User: What surface does this nanobody cover on its target, a BlaI/MecI/CopY family transcriptional regulator from Gammaproteobacteria?

Target: MQLTNPELEILKLLWKEQPLTAKEIHTQLSGTVNWSYSSTRKTLERMGEKKLVSISLQENKNIYATKVSKVATLAKFAQDFAKRVLEIDGPIPAAMFTGSQILEKEEVEELEQLLNNAKRKKQSQ

Starting nanobody: EVQLVESGGGLVQTGDSLRLSCAASGSDISKNTAAWFRQAPGKQRELVARVSKDGSTYYADFAKVRFTISRDTAKQTVYLQMSSLRPEDTAVYYCAVFTTGGPYWGQGTQVTVSS

Predicted starting complex, target first:
Amino acid sequence: MQLTNPELEILKLLWKEQPLTAKEIHTQLSGTVNWSYSSTRKTLERMGEKKLVSISLQENKNIYATKVSKVATLAKFAQDFAKRVLEIDGPIPAAMFTGSQILEKEEVEELEQLLNNAKRKKQSQ
Amino acid sequence: EVQLVESGGGLVQTGDSLRLSCAASGSDISKNTAAWFRQAPGKQRELVARVSKDGSTYYADFAKVRFTISRDTAKQTVYLQMSSLRPEDTAVYYCAVFTTGGPYWGQGTQVTVSS
Repeated sequence: MQLTNPELEILKLLWKEQPLTAKEIHTQLSGTVNWSYSSTRKTLERMGEKKLVSISLQENKNIYATKVSKVATLAKFAQDFAKRVLEIDGPIPAAMFTGSQILEKEEVEELEQLLNNAKRKKQSQ
Repeated sequence: EVQLVESGGGLVQTGDSLRLSCAASGSDISKNTAAWFRQAPGKQRELVARVSKDGSTYYADFAKVRFTISRDTAKQTVYLQMSSLRPEDTAVYYCAVFTTGGPYWGQGTQVTVSS
């Protein structure tokens, strides 16, 4: 999965509140990324092509919602970082995520299960 | 698995009222935006109304006066109360729930308004 930093910021925004128009997304991004409205629209178009967001009609405007799971997406990032950067082959402890400002307690538990189940399935093959 | 089942559609006359229901299972609708969309023949599916997790609502211009979205979190059900129905409201009405795991849609319920 090839997810750019701006695409991740848009997904994080949508996981918090969705669906949103491109203008609403751009307005909320202005404190996080420094880019034009046309860049926001082009990024959303590309995210639709990559199947990262779903697009629906609200009157004469598109509204966007995430098409990828928050917990599954974050699990893939954590696994990739742990394996490729930290060279960790063992399970990733839930304590790594307990200070998160974007994960609920239940989501941390689900994330841990996904990370541990992926390692168990790989080892049993 | 989130499942949405719409009911309450039918054939009615101009000026009548209908209440659509959307029973949700496998997800807590209090934690997600729920919405009603409609699709008339030959047209794109369009938003009718949505209710956010904080309870705030949004209505398309054609729906603002005549339609009300609500939810009952104890029953896990989303409602669309439609009044003063007109022939242009004829469409398949779809329930949607926007979760962090992706959007979910019902199969739709037909509403037909005759003059």

Reply: It covers a helix end and loop around target Trp15 to Pro19, plus the strands and loops from Ser56 to Lys70. Numbering is sequential along each chain, without an antibody scheme. All structures and binding changes here are computed from modelled interfaces, not measured.

User: How does a trial with the binder substitutions Thr33Leu, Tyr58Glu, Thr99Ser and Gly101Asp fare?

Reply: Both threonines hydrogen-bond to the target's Gln18 backbone, Tyr58 bonds to target Gln58 and Glu59, and Gly101 grazes target Ser69. Predicted binding is weaker than for the parent, the best design so far. The Gln18 bonds disappear and Glu58 keeps only its Gln58 bond, perhaps because target Glu59 repels it.

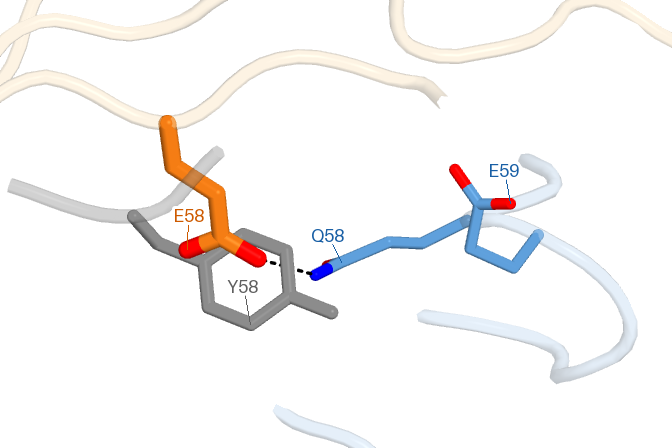
Tyr58Glu beside target Gln58 and Glu59, with the old side chain gray, the new orange and target residues blue. Each close-up shows one of several predicted models, with close polar atoms joined by dashes; the discussion ignores those that don't recur across predictions.

User: What about Ser30Thr and Ser56Lys?

Reply: Neither binder serine, in CDR1 and CDR2 respectively, holds a steady contact. The pair outperforms in silico and becomes the parent. The new residues make no steady contact either, and binder Phe37 leaves target Ile63, so the contacts do not explain the gain.

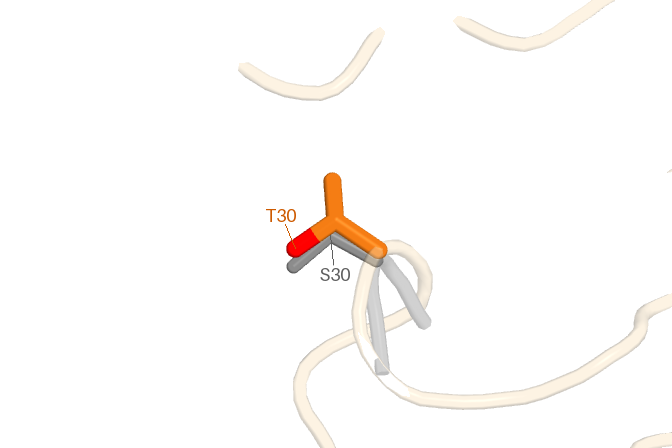
Ser30Thr, with no target residue close enough to draw.

User: And Arg50Lys with Gly102Ser?

Reply: Arg50 in CDR2 lies against target Pro19 and bonds to target Gln58, while Gly102 skims target Thr66 and Lys67. This trial underperforms in silico. Both new residues bond to target backbone, but Lys50 misses Gln58 and binder Thr33 loses its contacts. Arginine's longer, branched tip may span the site better.

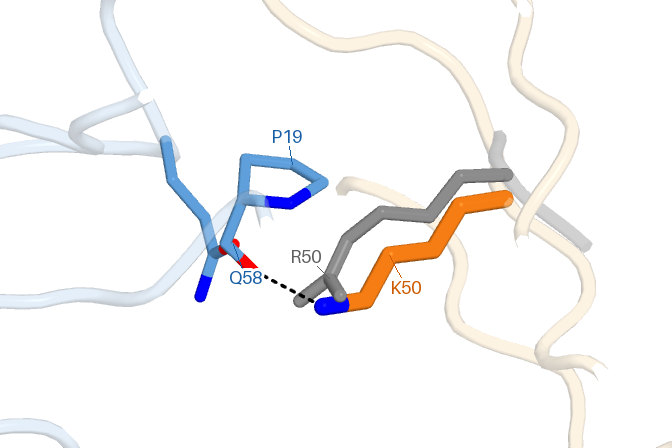
Arg50Lys with target Pro19 and Gln58.

User: What comes of Thr33Asp, Arg50Lys, Tyr58Trp and Gly101Phe?

Reply: Thr33 and Arg50 share target Pro19, Arg50 and Tyr58 share target Gln58, and Gly101 hardly touches anything. Predicted binding is much weaker. The pose shifts, with Lys50 forming a salt bridge to target Glu17 and Phe101 resting on target Glu110. These probably cannot offset the lost hydrogen bonds to Gln58 and Glu59.

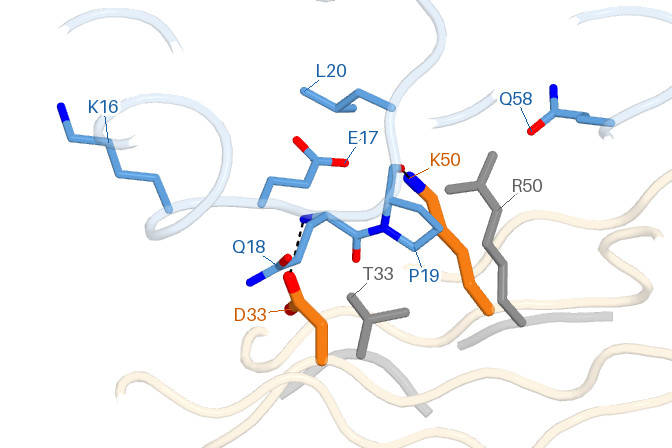
Arg50Lys and Thr33Asp near target Glu17, Gln18, Pro19 and Gln58.

User: How about Thr33Val, Arg50Glu, Lys53Arg and Tyr59Gln?

Reply: Thr33 and Arg50 flank target Pro19, Lys53 bonds to the target's Lys16 backbone, and Tyr59 brushes target Glu59. The variant underperforms badly in silico, with no reliable pose. Removing Thr33's hydroxyl and reversing the charge at position 50 are plausible causes.

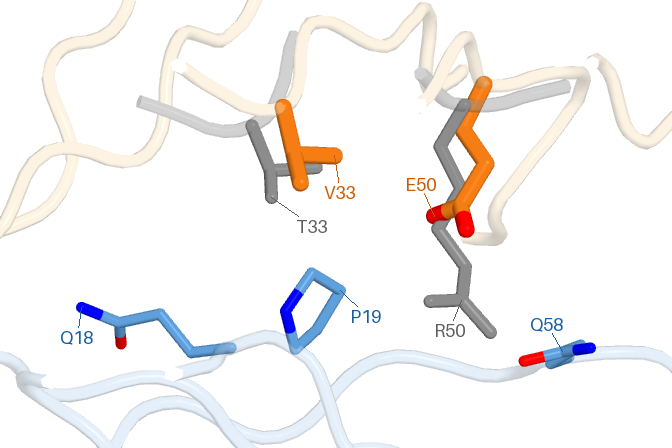
Arg50Glu and Thr33Val with target Gln18, Pro19 and Gln58.

User: Suppose the substitutions are Thr33Ile, Tyr58Met, Thr99Ser and Gly102Val?

Reply: The threonines hold target Gln18, Tyr58 holds target Gln58 and Glu59, and Gly102 is peripheral. Modelled binding is far weaker, and the placement is uncertain. Isoleucine and methionine lack the hydroxyls that likely suit these polar partners.

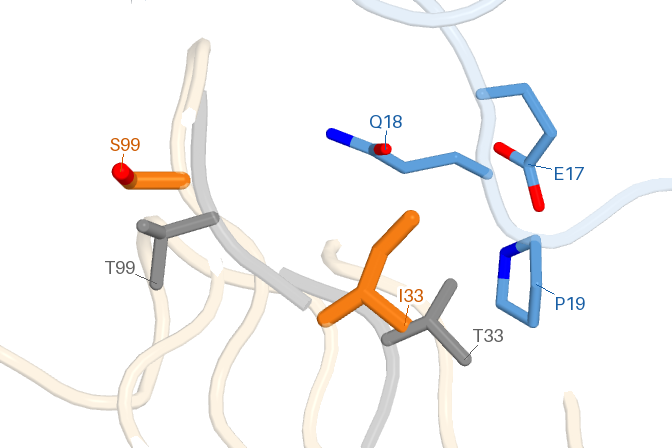
Thr33Ile and Thr99Ser near target Glu17, Gln18 and Pro19.

User: What do Arg50His, Tyr58Phe, Phe98Val and Pro103Tyr do?

Reply: Arg50 and Tyr58 bond to target Gln58. In CDR3, Phe98 covers target Gln18, Pro19 and Ala65, while Pro103 grazes target Ser54. The set falls far below the parent in silico, without a dependable pose. Valine presumably fills less of the ring's space, and the Gln58 bonds may suffer too.

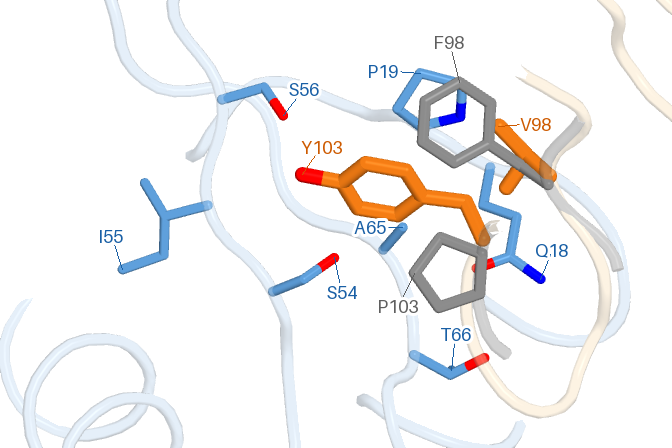
Phe98Val and Pro103Tyr laid onto the parent's pose, near target Gln18, Pro19, Ser54 and Ala65.

User: And Asp28Lys, Phe98Tyr and Pro103Asp?

Reply: Asp28 has no steady partner, Phe98 covers the target's Pro19 patch, and Pro103 only skims the surface. Predicted binding is stronger, and all three carry forward. Tyr98 preserves the ring's packing and Asp103 bonds to target Ser54, though binder Thr33 slips off Pro19. The added bond may help, but no substitution is isolated.

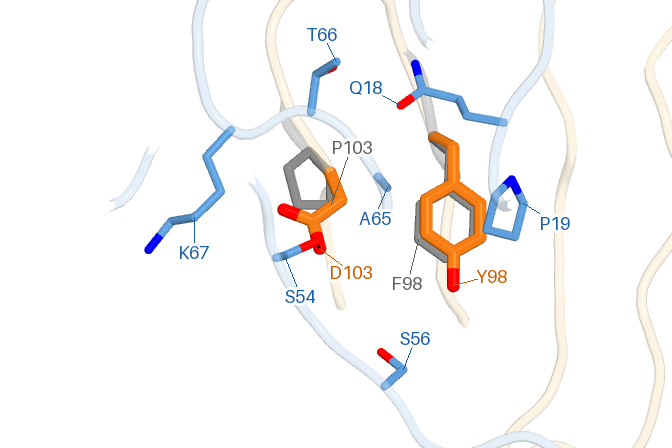
Phe98Tyr and Pro103Asp with target Gln18, Pro19, Ser54 and Ala65.

User: What happens with Tyr58Asn, Gly101Ile and Gly102Pro?

Reply: Tyr58 engages target Gln58 and Glu59, while the CDR3 glycines lightly touch the target's Thr66 to Ser69 stretch. The result is much weaker predicted binding and no trustworthy pose. Asparagine may be too short, and replacing both glycines could strain the loop.

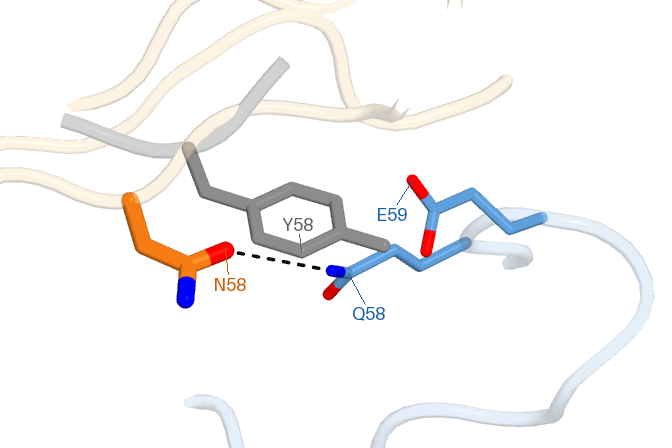
Tyr58Asn beside target Gln58 and Glu59.

User: How do Lys53Asp, Tyr58His, Tyr98Met and Thr100Phe compare?

Reply: Lys53 bonds to target Lys16, the tyrosines cover target Gln58 and Pro19 respectively, and Thr100 sits against target Trp15 and Lys70. In silico, this variant underperforms by a wide margin and finds no clear pose. Disturbing several contact patches at once probably costs too much.

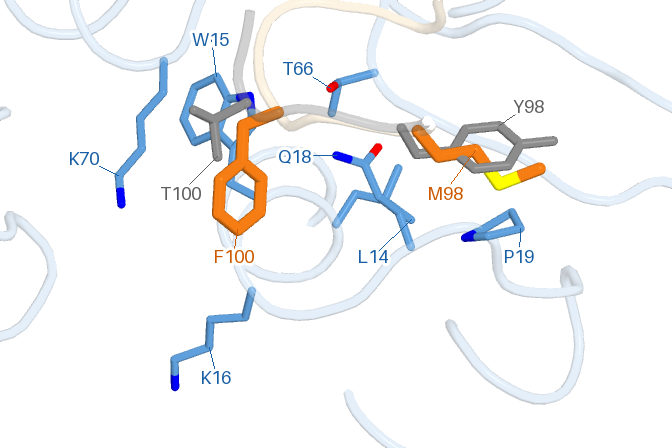
Thr100Phe and Tyr98Met laid onto the parent's pose, near target Trp15, Gln18, Pro19 and Lys70.

User: What about Ile29Ser, Lys31Arg, Ala34Asp and Gly101Arg?

Reply: The three CDR1 residues lack steady contacts, and Gly101 just brushes target Ser69. The set outperforms in silico and becomes the parent. Arg101 forms a salt bridge with target Glu110. The unchanged binder Asn32 now bonds to target Trp15's backbone and Gln18, while binder Lys53 releases target Lys16. Both charge pairing and a resettled CDR1 could contribute.

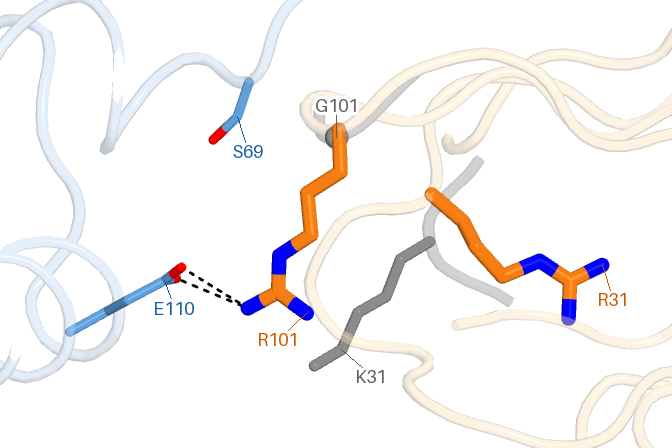
Gly101Arg and Lys31Arg, with target Ser69 and Glu110.

User: And Arg50Ile, Tyr58Ile, Arg101Ile and Asp103Leu?

Reply: The old residues make polar contacts with target Gln58, Glu59, Glu110 and Ser54. Computed binding is far weaker, with no credible pose. Hydrocarbon side chains cannot supply those bonds, which is the likely reason.

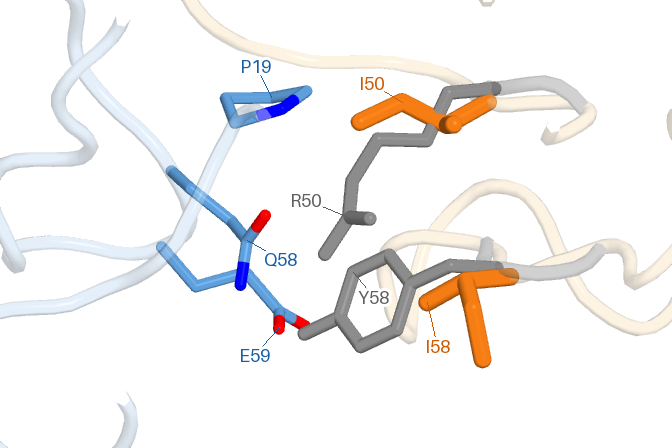
Tyr58Ile and Arg50Ile laid onto the parent's pose, with target Pro19, Gln58 and Glu59.

User: Where do Thr33Ile, Lys56Arg, Tyr58Thr and Arg101Met land?

Reply: Thr33 touches target Gln18 and Pro19, Tyr58 bonds to target Gln58 and Glu59, Arg101 pairs with target Glu110, and Lys56 has no steady partner. The trial underperforms heavily in silico, and its pose is unresolved. Among several possible causes, Thr58 keeps a hydroxyl but lacks tyrosine's reach.

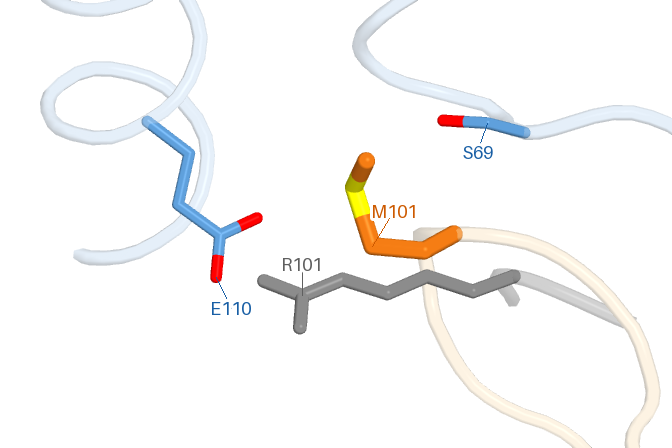
Arg101Met near target Ser69 and Glu110.

User: What follows from Asn32Phe, Lys56Arg and Arg101Leu?

Reply: Asn32 bonds to target Trp15 and Gln18, Lys56 is unengaged, and Arg101 meets target Glu110. Predicted binding is much weaker. Phe32 lies against target Trp15, Lys16 and Gln18, and Arg56 pairs with target Glu17, but the Glu110 bridge and binder Thr100's packing vanish. The bulky ring may unsettle this corner.

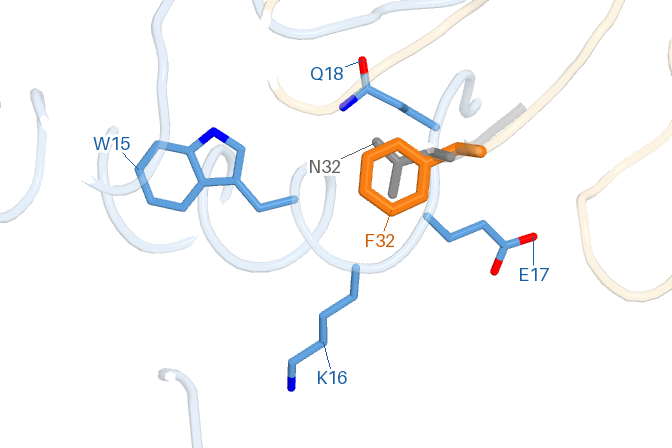
Asn32Phe against target Trp15, Lys16, Glu17 and Gln18.

User: How about Thr99Ser with Thr100Leu?

Reply: Thr99 bonds through its backbone to target Gln18. Thr100 rests on target Trp15 and Lys70, sharing a backbone bond with the latter. Predicted binding is about level, so the parent stays. The replacements keep those contacts, probably because backbone bonds tolerate side-chain changes. Binder Asn32 disengages, while binder Lys53 and Asp103 pick up target Lys16 and Lys67.

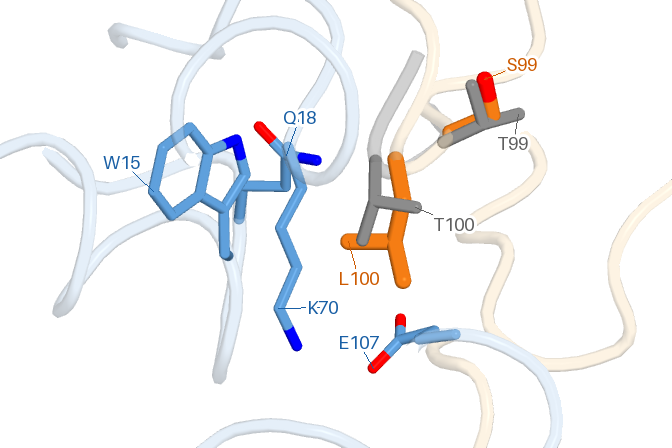
Thr100Leu and Thr99Ser with target Trp15, Gln18 and Lys70.

User: And Arg101Asn with Asp103Leu?

Reply: Arg101 pairs with target Glu110, and Asp103 bonds to target Ser54. The pair roughly matches the parent in silico and is not kept. Both contacts go, but Asn101 bonds to target Ser69 and binder Thr30 to target Glu107. These may compensate, suggesting that neither original contact is essential.

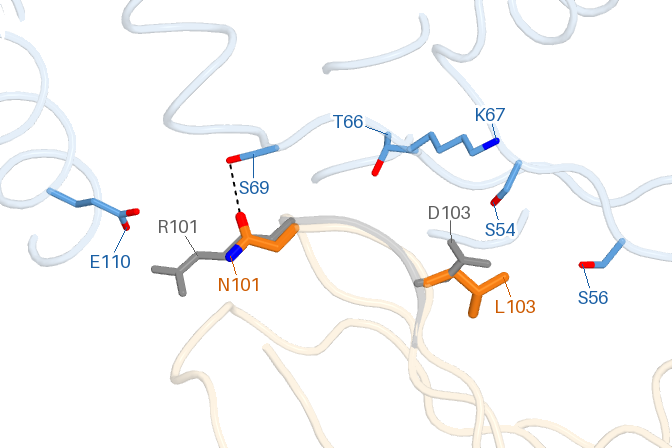
Arg101Asn and Asp103Leu near target Ser54, Ser69 and Glu110.

User: What do Arg50Leu, Tyr98Ser and Gly102Asn give?

Reply: Arg50 and Tyr98 both press on target Pro19, and Gly102 skims target Thr66 and Lys67. Expected binding is far weaker, with no settled pose. Leucine cannot bond to target Gln58 as arginine does, and serine likely leaves Pro19 poorly covered.

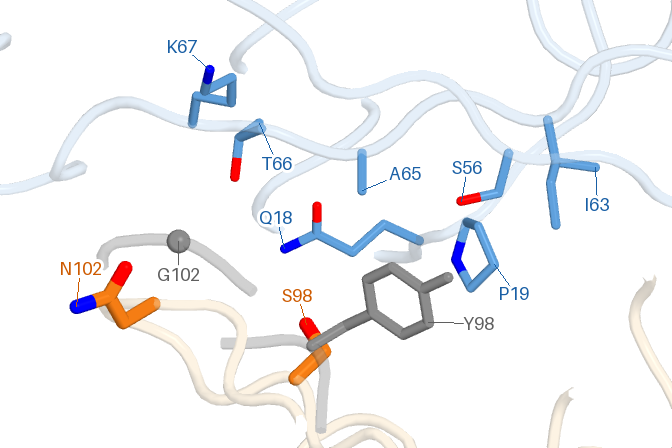
Tyr98Ser and Gly102Asn laid onto the parent's pose, near target Gln18, Pro19, Thr66 and Lys67.

User: Which design is best overall?

Reply: It combines Asp28Lys, Ile29Ser, Ser30Thr, Lys31Arg, Ala34Asp, Ser56Lys, Phe98Tyr, Gly101Arg and Pro103Asp. Its predicted binding is much stronger than the starting design's, with a confidently modelled interface.

Final nanobody: EVQLVESGGGLVQTGDSLRLSCAASGSKSTRNTDAWFRQAPGKQRELVARVSKDGKTYYADFAKVRFTISRDTAKQTVYLQMSSLRPEDTAVYYCAVYTTRGDYWGQGTQVTVSS

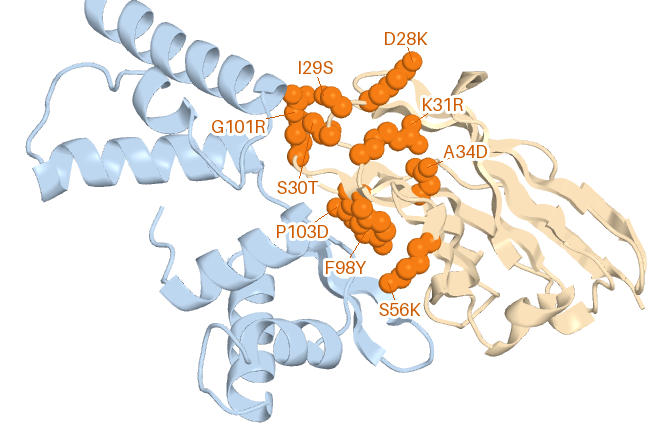
The final complex, target pale blue and binder pale orange, with side chains that differ from the start as orange spheres.

User: What does this target want from a binder?

Reply: The predictions favor a core built around target Gln18, Pro19, Gln58 and Glu59. On the binder, that means a small hydroxyl-bearing threonine at 33, a long arginine at 50, tyrosine's ring and hydroxyl at 58, and an aromatic ring at 98. Every variant replacing Thr33, Arg50 or Tyr58, or removing the ring at 98, underperforms in silico, though always alongside other substitutions.

The binder's framework adds packing on the target's Ser56 to Gln58 stretch and a backbone bond from Leu47 to target Leu57. Binder positions 99 and 100 supply further backbone bonds and accept serine and leucine together.

At the rim, the predictions favor polar binder residues such as Asn32, Arg101 and Asp103, although the last two can be exchanged together at little computed cost. They argue against shrinking the core side chains or trading their hydrogen bonds for hydrophobic bulk.